# Nanobody design against a bacterial HNH nuclease domain-containing protein

Target, an HNH nuclease domain-containing protein: MKLIGKPRIKLEDILKKDNYFQSFKLKKRLFAANLKPRHCEECGWKKVSEDGRTPLELDHINGDSADNRLENLRVLCPNCHSLKPTHRGRNIKKKK

Starting nanobody, numbered sequentially along the chain: QVQLVESGGGLVQAGDSLRLSCAASGRTFSTSAMGWFRQALGKEREFVAVITGSDGSTYYTDSVKGRFTISRDNAKNTVYLQMNSLKPEDTAVYYCARNDKTKGGSAYRADFYTYWGQGTQVTVSS

All structures and effects on binding described here are computational predictions, and none was measured.

## S57Q and G105W

The first mutant combined S57Q in the binder's CDR2 with G105W in its CDR3, and was predicted to diminish binding. Neither it nor the starting design could be placed reliably on the target, so contacts offered no explanation. The starting design remained the reference, the best design so far.

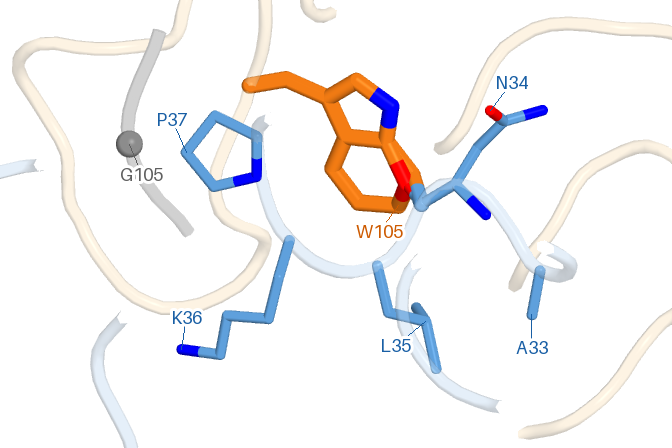
G105W near target residues A33 to P37, with the old binder laid onto the new pose, the old side chain in gray, the new one in orange and the target's residues in blue. The close-ups each come from a single predicted structure, whose polar contacts are dashed; the discussion ignores those that don't recur across predictions.

## S54G

The CDR2 change S54G was predicted to destabilize the complex. Glycine removes the serine hydroxyl and frees the backbone, but the binder's position stayed too uncertain to tell whether either mattered.

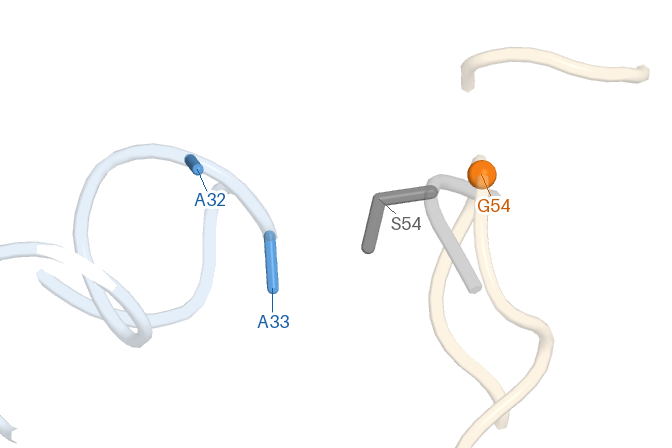
S54G beside target residues A32 and A33.

## S54F and K101S

Pairing S54F in CDR2 with K101S in CDR3 diminished predicted binding. The mutant gained an aromatic ring and lost a positive charge, with no dependable binding mode in which to judge either change.

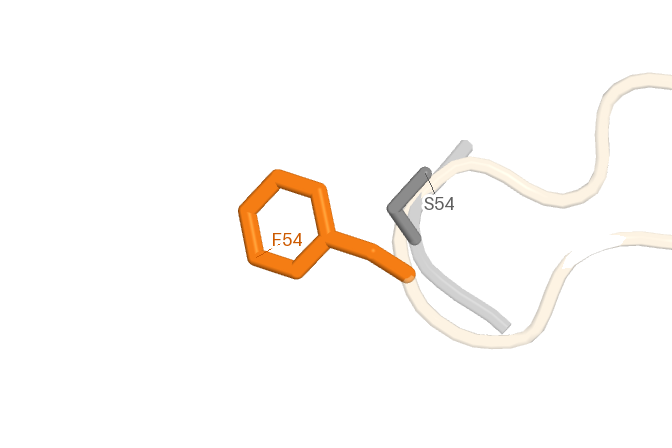
S54F, with the old binder laid onto the new pose and no target residue near enough to draw.

## Y108R

Y108R, in CDR3, was predicted to destabilize the complex. A long, positively charged side chain replaced the aromatic ring, and how the binder met the target remained unresolved.

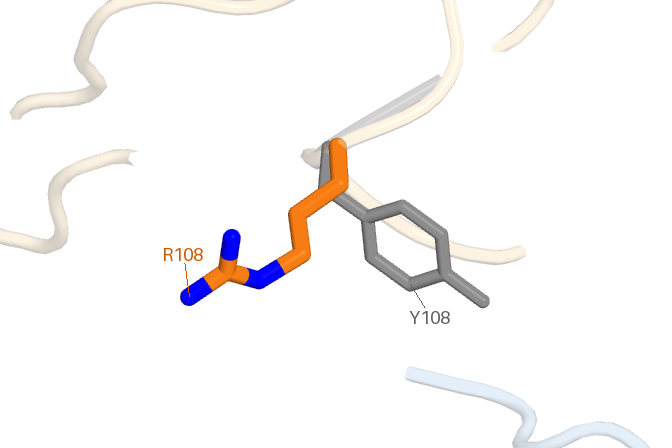
Y108R, with the old binder laid onto the new pose and no target residue in drawing range.

## K101Y

With K101Y in CDR3, binding was expected to diminish. Tyrosine offers a broad packing surface in place of lysine's charge, but no trustworthy interface emerged to account for the result.

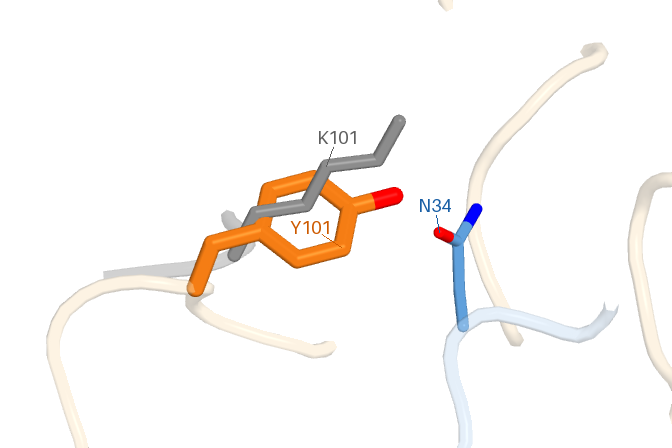
K101Y near target N34, with the old binder laid onto the new pose.

## Y59D

The CDR2 change Y59D was predicted to diminish binding. Trading a large ring for a short acid may have removed useful packing surface, although both poses were too uncertain to show this.

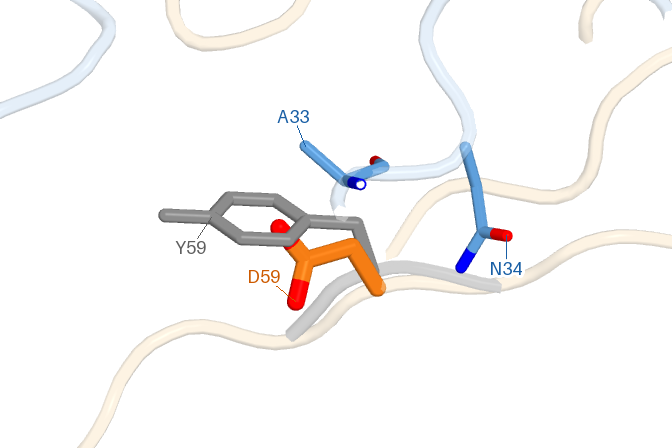
Y59D near target A33 and N34, with the old binder laid onto the new pose.

## S54N

S54N placed an amide in CDR2 and was predicted to destabilize the complex. As with glycine and phenylalanine at this position, there were no reliable contacts to interpret.

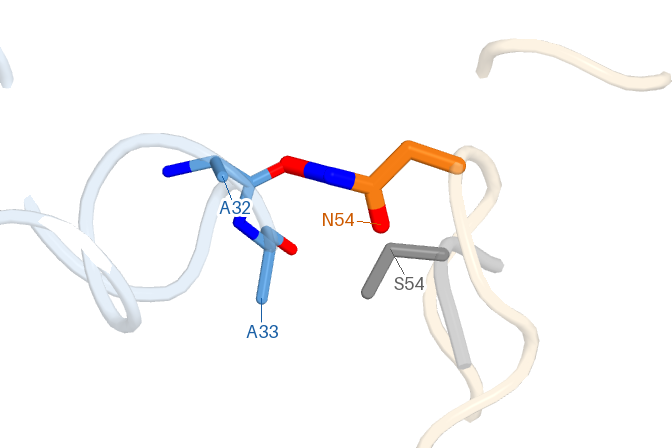
S54N beside target residues A32 and A33.

## S57Y

For S57Y, also in CDR2, the prediction was diminished binding. The larger side chain left the binder's placement unsettled and the cause unknown. The starting design was still the reference.

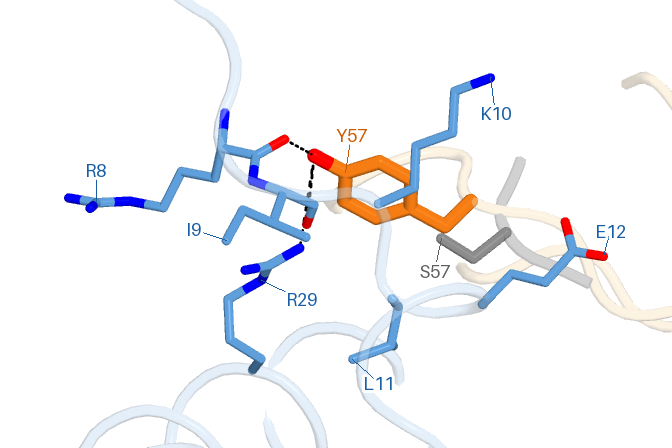
S57Y with target residues R8 to E12 and R29.

## Y108I

The CDR3 change Y108I was predicted to boost binding. Whereas the tyrosine version had no clear placement, I108 rested against L70 and E71 in a target helix. Isoleucine is a compact hydrophobic residue, suited to a leucine and to the nonpolar stem of a glutamate. Since arginine had fared worse, fit probably mattered more here than a charge opposite to that of E71. This mutant became the reference.

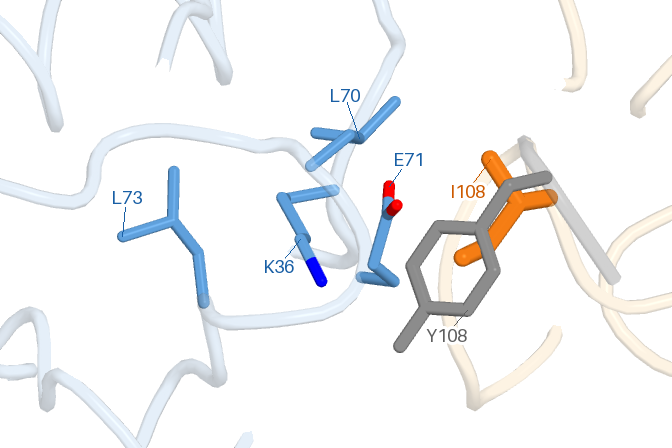
Y108I with target residues K36, L70, E71 and L73.

## G104Y and I108S

Together, the CDR3 changes G104Y and I108S were predicted to destabilize the complex severely. In the reference, binder G104 grazed target P37 and H39, while I108 lay against target L70 and E71. The mutant no longer docked convincingly. Tyrosine may have crowded the target loop, or serine may have been too small and polar to replace isoleucine. The two effects could not be separated, and neither change was kept.

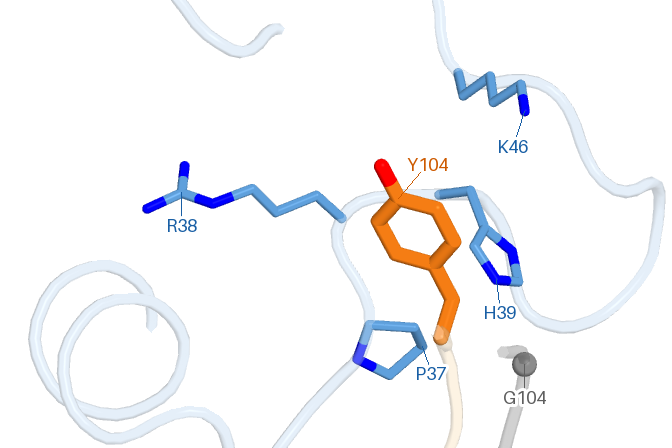
G104Y near target P37, R38, H39 and K46, with the mutant laid onto the earlier design's pose.

## T102N and G105S

T102N and G105S, both in CDR3, were predicted to stabilize the complex. Binder T102 had only brushed target H39, whereas N102 packed against target R38 and hydrogen-bonded to its backbone. Binder G105 had made glancing contact with target K36, P37 and E41. S105 packed against E41 and used its own backbone to hydrogen-bond to K36.

Small polar residues plausibly suit this target loop because they can approach its exposed hydrogen-bonding groups without crowding it. The gain belonged to the pair, and both changes entered the reference.

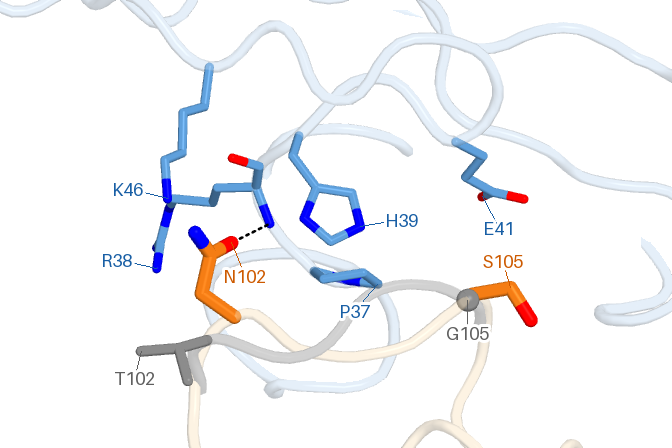
T102N and G105S with target residues P37, R38, H39, E41 and K46.

## N102D and S105G

Combining N102D with the reversion S105G in CDR3 was predicted to diminish binding. D102 kept the hydrogen bond to the backbone of target R38 and packed against both P37 and R38. G105, however, gave up the bond to target K36 and only skimmed K36, P37 and E41. Binder F112 also lost its packing on target P37. The contacts pointed toward the missing serine, though the aspartate could have contributed. The reference was unchanged.

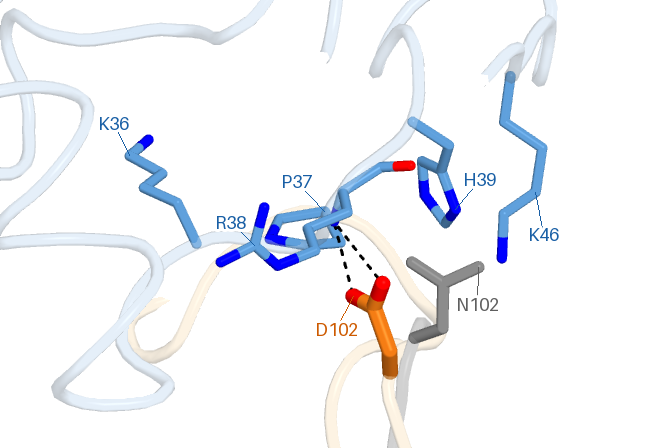
N102D with target residues K36 to H39 and K46.

## N102E and I108F

The CDR3 mutant carrying N102E and I108F was predicted to destabilize the complex. E102 preserved the packing and backbone hydrogen bond with target R38 and added a salt bridge to it. F108 met target L70 and E71, as isoleucine had.

These contacts did not explain the loss. An aromatic ring may fit position 108 less well, in keeping with the earlier tyrosine, and an exposed salt bridge often gains little because its charges must shed water. Neither change was carried forward.

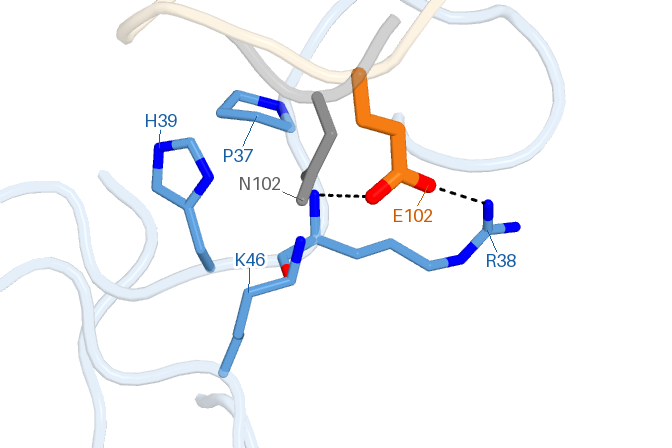
N102E with target residues P37, R38, H39 and K46.

## G104R and S105G

Binding was predicted to diminish with G104R and S105G in CDR3. The backbone of binder G104 had hydrogen-bonded to target H39, but R104 only packed against it, and the backbone of binder K103 took up a bond to H39 instead. G105 again lost the bond to target K36 and the packing on E41. Binder N102 lost both its hydrogen bond and its packing at target R38.

This pattern suggested that CDR3 had shifted along the target loop. Both large replacements for G104 fared worse, although each came with a second change. The reference stood.

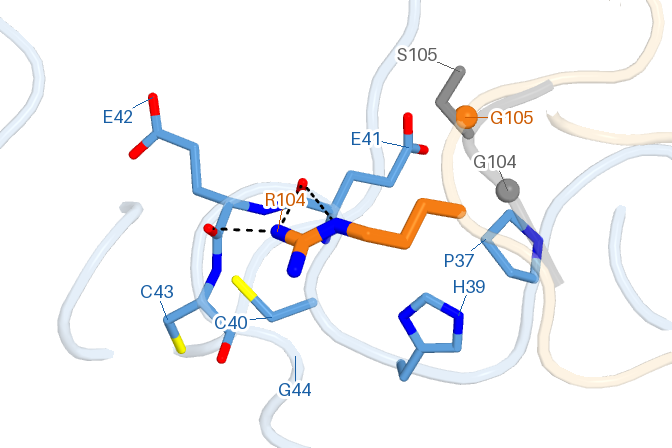
G104R and S105G with target residues P37 and H39 to G44.

## K103S and F112E

The CDR3 changes K103S and F112E were predicted to diminish binding sharply. Binder F112 had covered target N34, L35, K36 and P37, while E112 made only faint contact with H39. Binder K103 had lightly touched target P37 and H39, and S103 formed a backbone-to-backbone hydrogen bond with R38.

Elsewhere, binder S105 and S106 made new hydrogen bonds with target K36, and binder S57 packed against target L11. Binder N102 lost its hold on R38, and G104 its bond to H39. The likeliest inference was that new polar contacts could not replace a broad hydrophobic anchor, though F112E was not tested alone. Both changes were dropped.

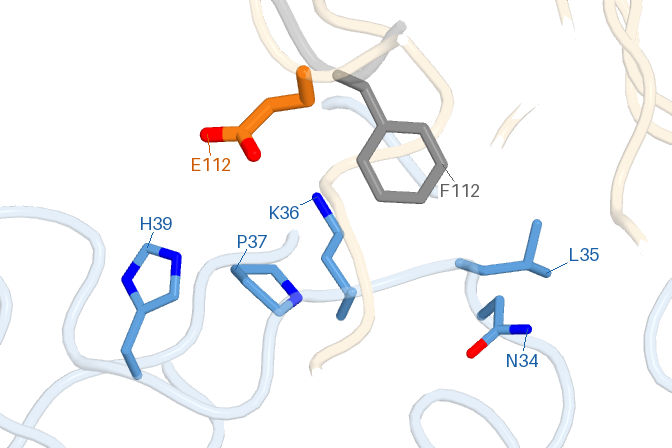
F112E with target residues N34 to P37 and H39.

## N99D

N99D, in CDR3, was predicted to destabilize the complex. Binder N99 had hydrogen-bonded to target N34, which D99 scarcely reached. Binder N102 also lost its bond to the backbone of target R38, while binder S57 gained packing on target L11. Asparagine can both donate and accept hydrogen bonds, whereas charged aspartate only accepts, so the site probably favored a donor or a neutral group. The reference kept N99.

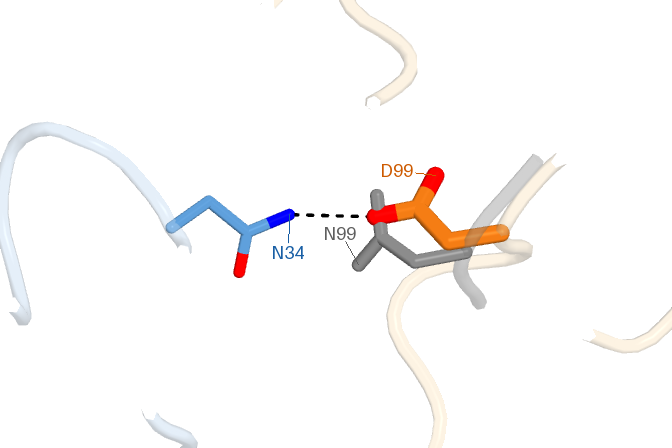
N99D beside target N34.

## T52G and G53T

T52G and G53T moved a threonine one step along CDR2 and were predicted to boost binding. Binder T52 had packed against target A33 and L35, and G52 retained only slight contact with them. Binder G53 had no consistent partner, but T53 hydrogen-bonded to the backbone of target A32 and paired backbone to backbone with target A33.

The binder's own A33, in CDR1, gained packing on target N34, and binder D62 no longer lay close to the like-charged target E71. The swap may have let CDR2 settle against the helix end, where backbone groups are free to bond. Both changes were kept, with neither tested alone.

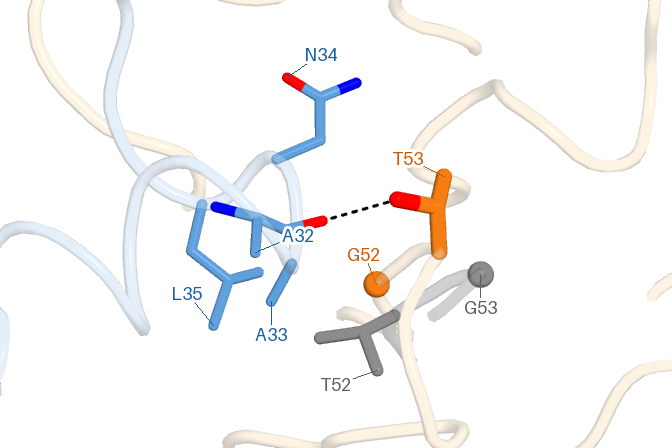
T52G and G53T with target residues A32 to L35.

## The final design

The best design overall carried T52G, G53T, T102N, G105S and Y108I. It had a confidently modelled interface and was predicted to bind far better than the starting nanobody.

Final sequence: QVQLVESGGGLVQAGDSLRLSCAASGRTFSTSAMGWFRQALGKEREFVAVIGTSDGSTYYTDSVKGRFTISRDNAKNTVYLQMNSLKPEDTAVYYCARNDKNKGSSAIRADFYTYWGQGTQVTVSS

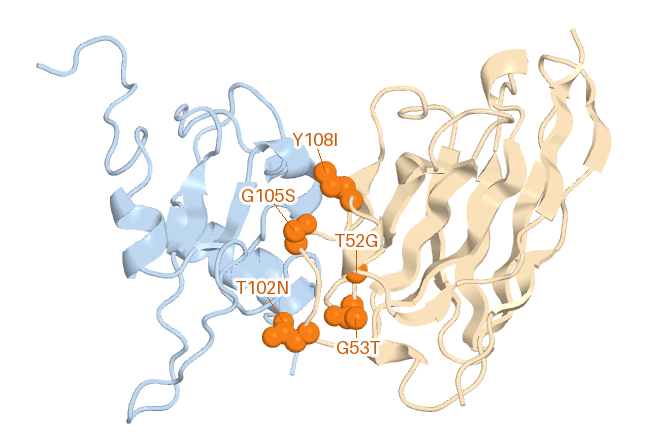
The final complex, with the target in pale blue, the binder in pale orange and the side chains that differ from the start as orange spheres.

## What this target wants from a binder

The predictions favored a CDR3 that followed the target loop from N34 to E41. Binder F112 supplied an aromatic surface over N34 to P37, and a compact hydrophobic residue at 108 met the target helix at L70 and E71. Between them and along the loop, small or neutral polar residues supplied hydrogen bonds: binder N99 to target N34, N102 to the R38 backbone, and the backbones of G104, S105 and A107 to H39, K36 and L35, respectively.

In CDR2, the predictions favored glycine at 52 with threonine at 53, bonding to the backbone of target A32 and A33. Binder Y59 packed against target L15, L70 and E71 and hydrogen-bonded to the latter two. Binder D55 formed a salt bridge with target R29, and binder T58 a hydrogen bond with target E12. Binder V50, S54 and S57 added packing on target L35, A33 and L11, respectively.

Single changes argued against aspartate at binder positions 59 and 99, arginine at 108, tyrosine at 57 or 101, and glycine or asparagine at 54, though all except N99D were judged without a reliable pose. Paired changes argued, less directly, against bulk at 104 or 105, glycine at 105, acids at 102 or 112, and serine or phenylalanine at 108. Overall, the predictions favored close fit and backbone hydrogen bonds over added charge or bulk.